Editing an antibody Fv against a Marinomonas gpW family protein

The target was a gpW family protein from Marinomonas: MTPQQKLEEAETALHELSLGKRVAKISRGGKNLEFTAANMSDLRRYINELKQQISGTQRRPMRVSQ

The starting binder was an antibody Fv: VH: QVQLVQSGAEVKKPGASVKVSCRASGYNIASNDVHWVRQAPGQGLEWMGWSYAKRGETNYTQKFQGRVTLTTDTSINTAYMELSRLRPDDTAVYYCARQDPWSPAANAFDPWGQGTLVTVSS VL: QSVLTQPPSASGSPGQSVTISCTGTSNVVVDIDYLSWYQHHPGKAPKLMIYEASKRLSGVPDRFSGSKSGNTASLTVSGLQAEDEADYYCNSPADGDRFVFGGGTKLTVL

Binder residues are marked HC (heavy chain) or LC (light chain) and numbered sequentially along each chain; unmarked residues belong to the target. The site comprised a helical stretch from Glu11 to Leu19, the adjoining loop from Gly20 to Arg22, and a second segment running from Ala37 into a helix bearing Met40, Arg44 and Ile47. All structures were generated by a model, and the effects on binding were predicted by scoring them, not measured. Each round edited the incumbent, the best design so far.

Round 1 changed HC Asn107 to Lys. The asparagine, in CDR-H3, lay against Ser18 and hydrogen-bonded to the backbone of Leu17 and Ser18. The variant was far inferior by the score. Lysine rested on Ser18 and Gly20 but made neither bond, probably because its long side chain put its polar end out of position.

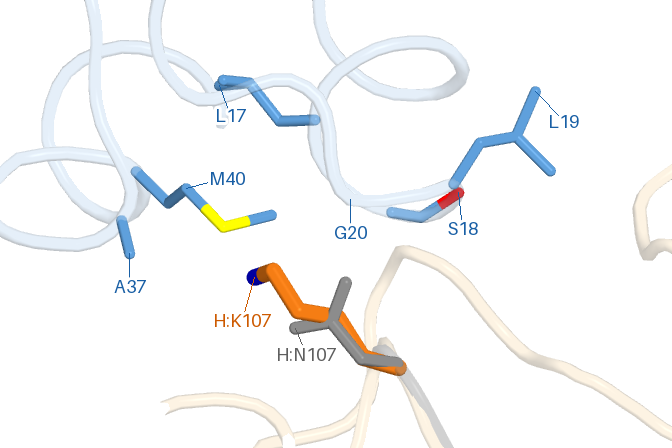
HC Asn107 to Lys is shown near Leu17, Ser18 and Gly20, with the old side chain gray, the new one orange and target residues blue. The close-ups each come from a single predicted structure, whose polar contacts are dashed; the discussion ignores those that don't recur across predictions.

Round 2 paired LC Tyr34 to Trp with LC Pro93 to Gly. The tyrosine had touched Gly20 and Ala37, and the proline Leu19 and Gly20. The predicted effect was strongly negative. No reliable binding pose emerged, so crowding by the larger ring and loosening of the loop by glycine remained guesses.

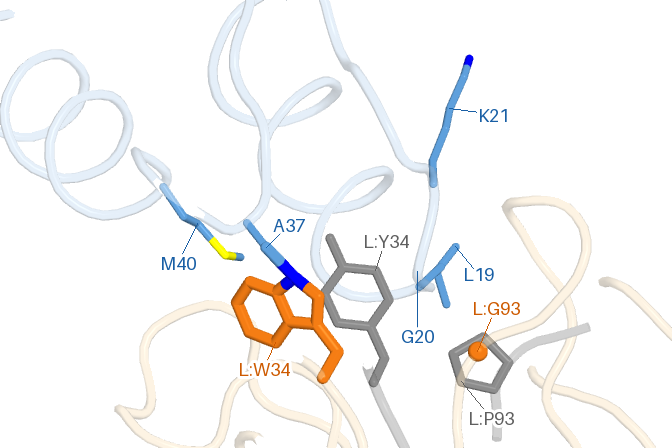
LC Tyr34 to Trp and LC Pro93 to Gly are shown with Leu19, Gly20 and Ala37.

Round 3 changed HC Asn107 to Gly, removing the amide that bonded to Leu17 and Ser18. This design was expected to be a weaker binder. Glycine only grazed Ser18, and a new hydrogen bond from LC Tyr34 to the Leu17 backbone apparently could not compensate.

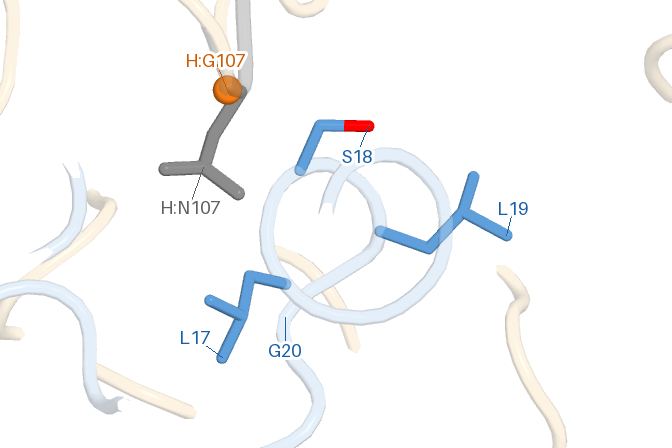
HC Asn107 to Gly is shown beside Leu17 and Ser18.

Round 4 tried HC Asn107 to His against the same stretch of backbone. The modelled interface improved, and this design became the incumbent. Histidine kept the Leu17 bond and the packing against Ser18, but dropped the Ser18 bond. Reaching Leu17 from this position may be what separated it from lysine and glycine, although the contacts did not explain its advantage over asparagine.

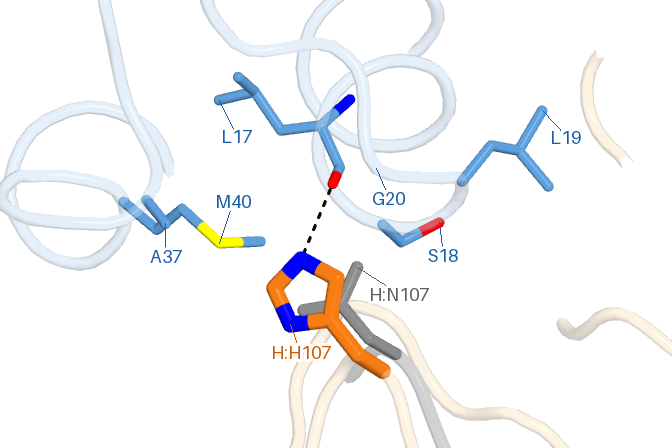
HC Asn107 to His is shown with Leu17, Ser18 and Met40.

Round 5 combined HC Lys54 to Asn with LC Asn27 to Asp. The lysine had formed a salt bridge with Glu11, while LC Asn27 had only brushed Arg22. The pair was predicted to be highly deleterious. HC Asn54 scarcely reached Glu11, and LC Asp27 had no stable contact. Losing the charge pair was the likelier cause, though neither edit was tested alone.

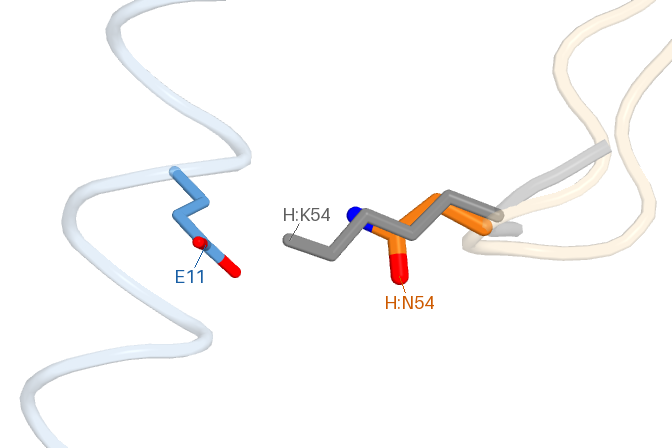
HC Lys54 to Asn is shown opposite Glu11.

Round 6 changed HC Ser103 to Thr, where the binder's backbone hydrogen-bonded to Arg44. The edit was predicted to be neutral and was not kept. The bond survived, as a main-chain interaction often does when the side chain changes, although HC Pro101 lost its packing against Ser18.

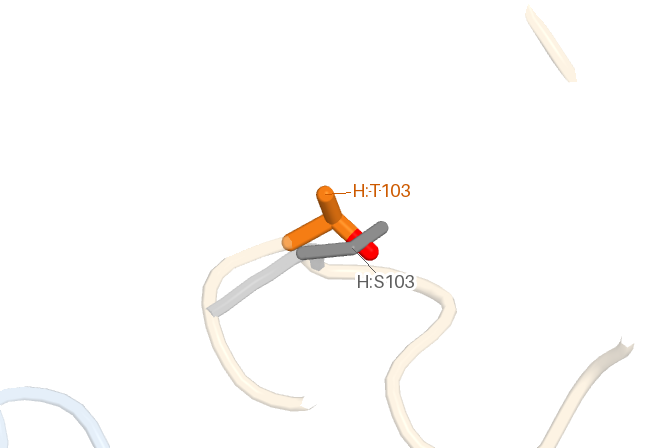
HC Ser103 to Thr is shown with no target residue near enough to draw.

Round 7 brought HC Asp33 to Ala, HC Ala106 to Asp and LC Phe99 to Leu. The aspartate had hydrogen-bonded to His15, the alanine had touched Met40, and the phenylalanine had rested on Leu19. By the score, the result was much inferior to the incumbent. The complex could not be modelled with confidence. Removing a polar partner, putting charge beside methionine and shrinking a hydrophobic contact were all plausible costs.

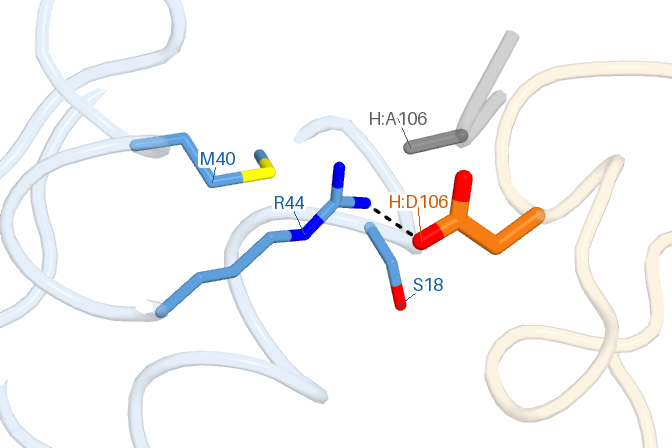
HC Ala106 to Asp is shown with Ser18, Met40 and Arg44.

Round 8 changed LC Asp31 to His at a salt bridge with Arg22. The predicted effect was negligible, and the incumbent stayed. Histidine lay against Gly20 and Arg22, hydrogen-bonding to the glycine's backbone and to the arginine, while the LC Asn27 backbone gained a bond to Arg22. These contacts seemed to offset the lost bridge.

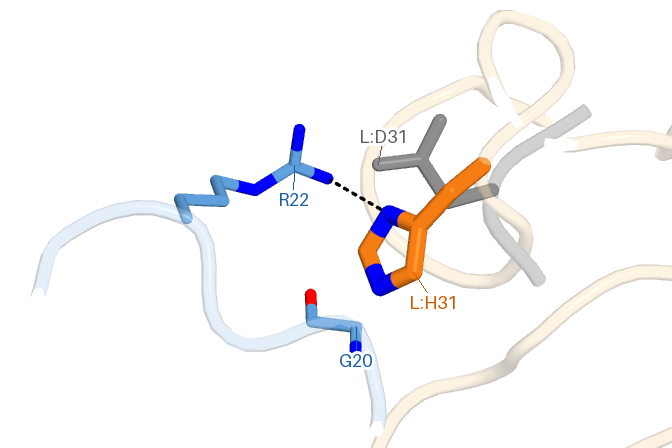
LC Asp31 to His is shown beside Gly20 and Arg22.

Round 9 joined HC Asp33 to Pro, HC Trp102 to Tyr and LC Phe99 to Val. The tryptophan had spanned Leu14, Arg44, Ile47 and Asn48; the aspartate had met His15 and the phenylalanine Leu19. The modelled interface deteriorated sharply. Proline hardly touched His15, and valine lost Leu19. Tyrosine hydrogen-bonded to Glu11 and, through its backbone, to Arg44, but covered only Leu14 and Ile47. The new polar contacts probably could not repay losses spread across the site.

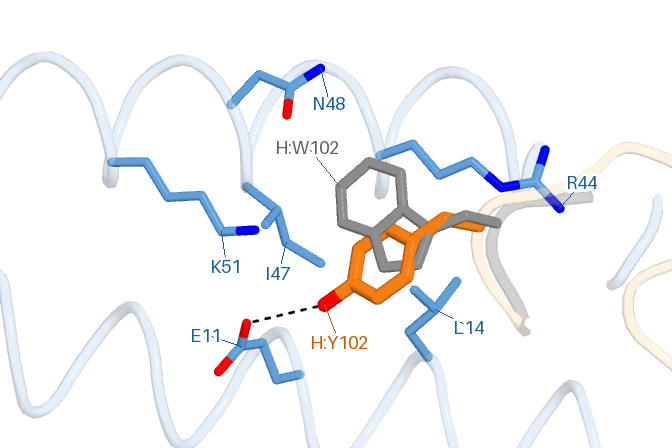
HC Trp102 to Tyr is shown among Glu11, Leu14, Arg44 and Ile47.

Round 10 paired HC Asp33 to Asn, at the His15 contact, with LC Val28 to Glu, at a position without a steady target partner. The predicted effect was positive, and both edits entered the incumbent. Asparagine retained the His15 hydrogen bond with less packing, glutamate lightly touched Arg22, and the LC Asn27 backbone bonded to that arginine. A neutral amide may be cheaper to bury, or extra negative charge may suit Arg22; the round could not separate these ideas.

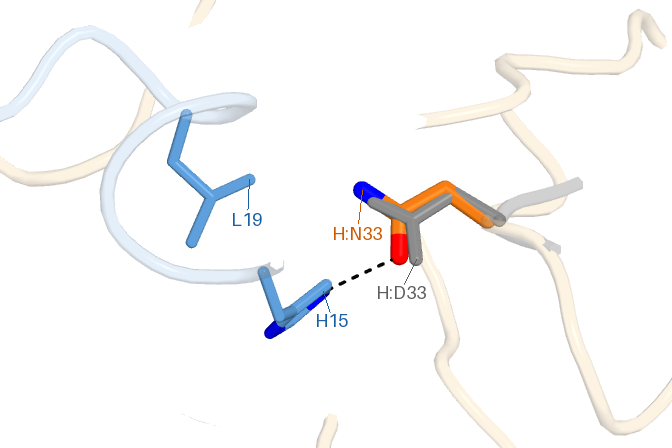
HC Asp33 to Asn is shown with His15 and Leu19.

Round 11 introduced HC Asn33 to Thr, HC Lys54 to Glu and HC His107 to Asp, replacing the polar partners of His15, Glu11 and Leu17, respectively. A far weaker binder was expected, and no trustworthy pose was found. On chemical grounds, glutamate could repel Glu11, and aspartate would have no hydrogen to donate to a backbone carbonyl.

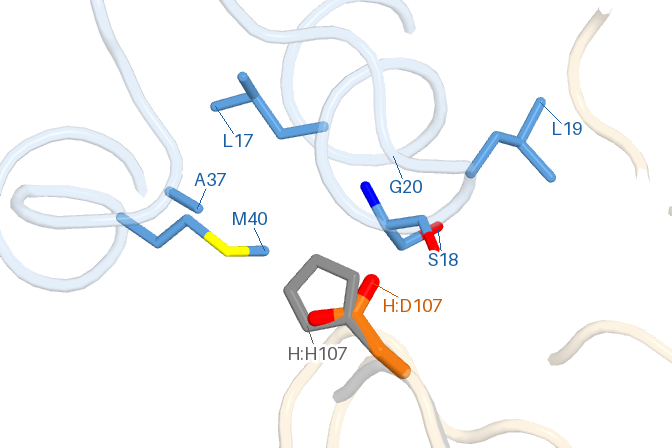
HC His107 to Asp is shown near Leu17 and Ser18, with the variant laid onto the earlier design's pose.

Round 12 changed HC Tyr52 to Gln and LC Phe99 to Leu, whose rings had lain against His15 and Leu19, respectively. Together the edits were predicted to be strongly deleterious. Glutamine still touched His15, but leucine barely reached Leu19. LC Asp97 lost Leu19 and a salt bridge with Lys21, and HC Ala106 lost Met40, suggesting that one or both rings helped seat the wider interface.

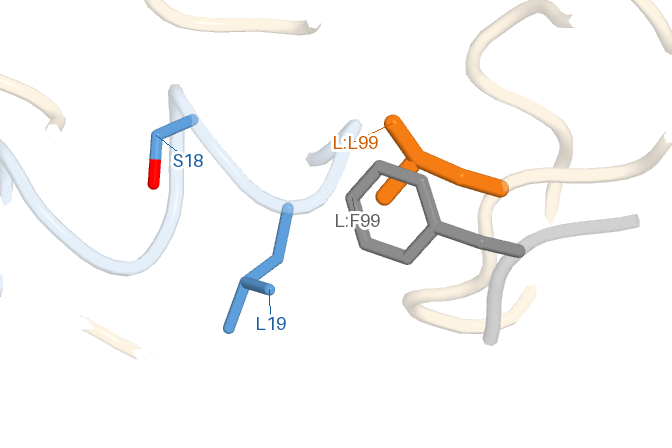
LC Phe99 to Leu is shown beside Ser18 and Leu19.

Round 13 combined HC Pro101 to Ile, HC Ser103 to Thr and LC Tyr34 to Leu. The proline had rested on Leu14 and Ser18, both HC residues had bonded to Arg44 through their backbones, and the tyrosine had touched Ala37. The variant was superior by the score and became the incumbent. Isoleucine and threonine preserved their predecessors' contacts, while leucine only skimmed Gly20 and Ala37. HC Lys54 gained packing against Glu11, and HC Trp102 lost Asn48. Since threonine alone had seemed neutral, the other edits were likelier contributors, perhaps through a closer fit of isoleucine against Leu14.

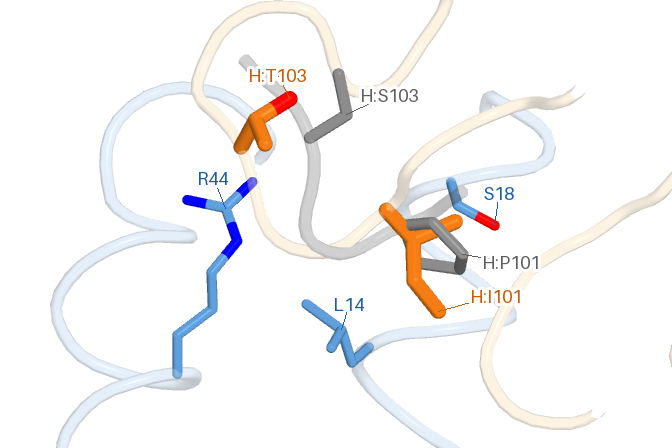
HC Pro101 to Ile and HC Ser103 to Thr are shown with Leu14, Ser18 and Arg44.

Round 14 tried HC Asn33 to Tyr, HC Thr103 to Ser and HC His107 to Asn, at positions bonded to His15, Arg44 and Leu17, respectively. The modelled interface deteriorated greatly. Serine and asparagine made their original contacts, and tyrosine bonded to His15 while pressing on it and Leu19. However, HC Trp50 lost His15, and HC Lys54 lost its packing and salt bridge with Glu11. The bulky tyrosine may have displaced these neighbours, and undoing the edit from round 4 probably added a cost.

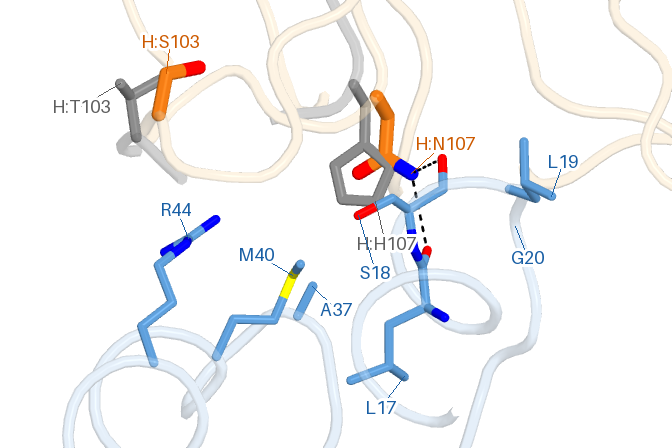
HC His107 to Asn and HC Thr103 to Ser are shown with Leu17, Ser18 and Arg44.

Round 15 brought HC Asn33 to Asp, HC Arg55 to Pro and HC Trp102 to Phe. The asparagine had bonded to His15 and the arginine to Thr12, while the tryptophan had covered Leu14, Arg44 and Ile47. This design was expected to be a much weaker binder. Aspartate held His15, but proline lost Thr12, phenylalanine missed Arg44, and HC Ala106 left Met40. Reduced coverage of both helices was a plausible cause.

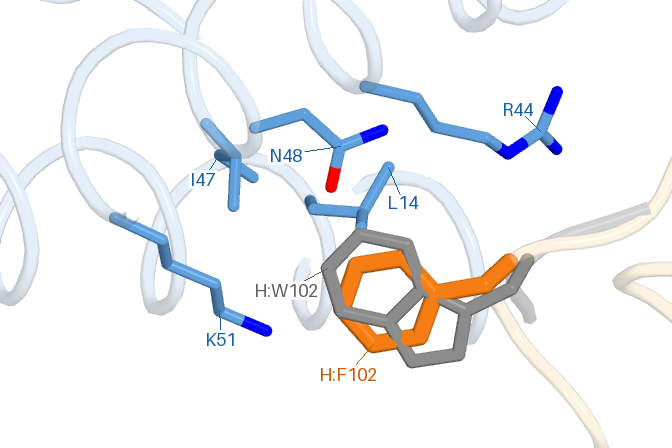
HC Trp102 to Phe is shown among Leu14, Arg44 and Ile47.

The best design was the incumbent from round 13, far superior to the start by the score and with a confidently modelled interface. It carried HC Asp33 to Asn, HC Pro101 to Ile, HC Ser103 to Thr, HC Asn107 to His, LC Val28 to Glu and LC Tyr34 to Leu.

Its sequence was: VH: QVQLVQSGAEVKKPGASVKVSCRASGYNIASNNVHWVRQAPGQGLEWMGWSYAKRGETNYTQKFQGRVTLTTDTSINTAYMELSRLRPDDTAVYYCARQDIWTPAAHAFDPWGQGTLVTVSS VL: QSVLTQPPSASGSPGQSVTISCTGTSNEVVDIDLLSWYQHHPGKAPKLMIYEASKRLSGVPDRFSGSKSGNTASLTVSGLQAEDEADYYCNSPADGDRFVFGGGTKLTVL

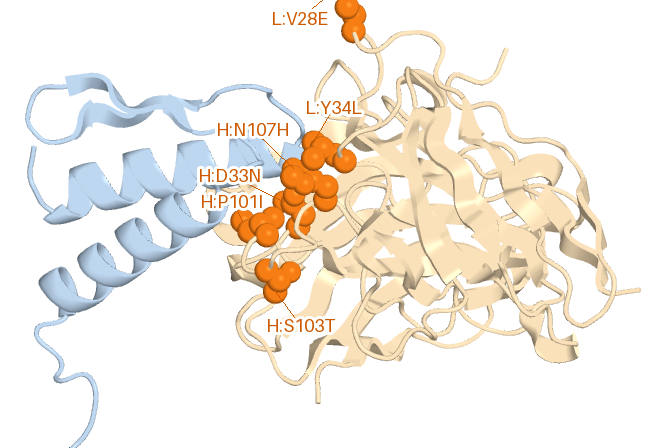
The whole final complex is shown with the target pale blue, the binder pale orange and side chains that differ from the start as orange spheres.

The predictions favored a compact hydrogen-bond donor at HC 107 for the Leu17 backbone, with histidine the best tried. Evidence from combined edits also favored a small polar residue at HC 33 for His15, a positive charge at HC 54 for Glu11, and HC Arg55 for Thr12. The preferred packing came from HC Ile101 and HC Trp102 around Leu14, and from HC Tyr52, LC Phe99 and the unedited HC Trp50 around His15 and Leu19. HC 103 accepted serine or threonine, bonding through its backbone, and LC 31 could engage Arg22 with aspartate or histidine. The predictions disfavored lysine or glycine at HC 107, along with combinations that broke the Glu11 salt bridge, crowded His15, put charge beside Met40 or shrank the aromatic side chains at HC 102 and LC 99.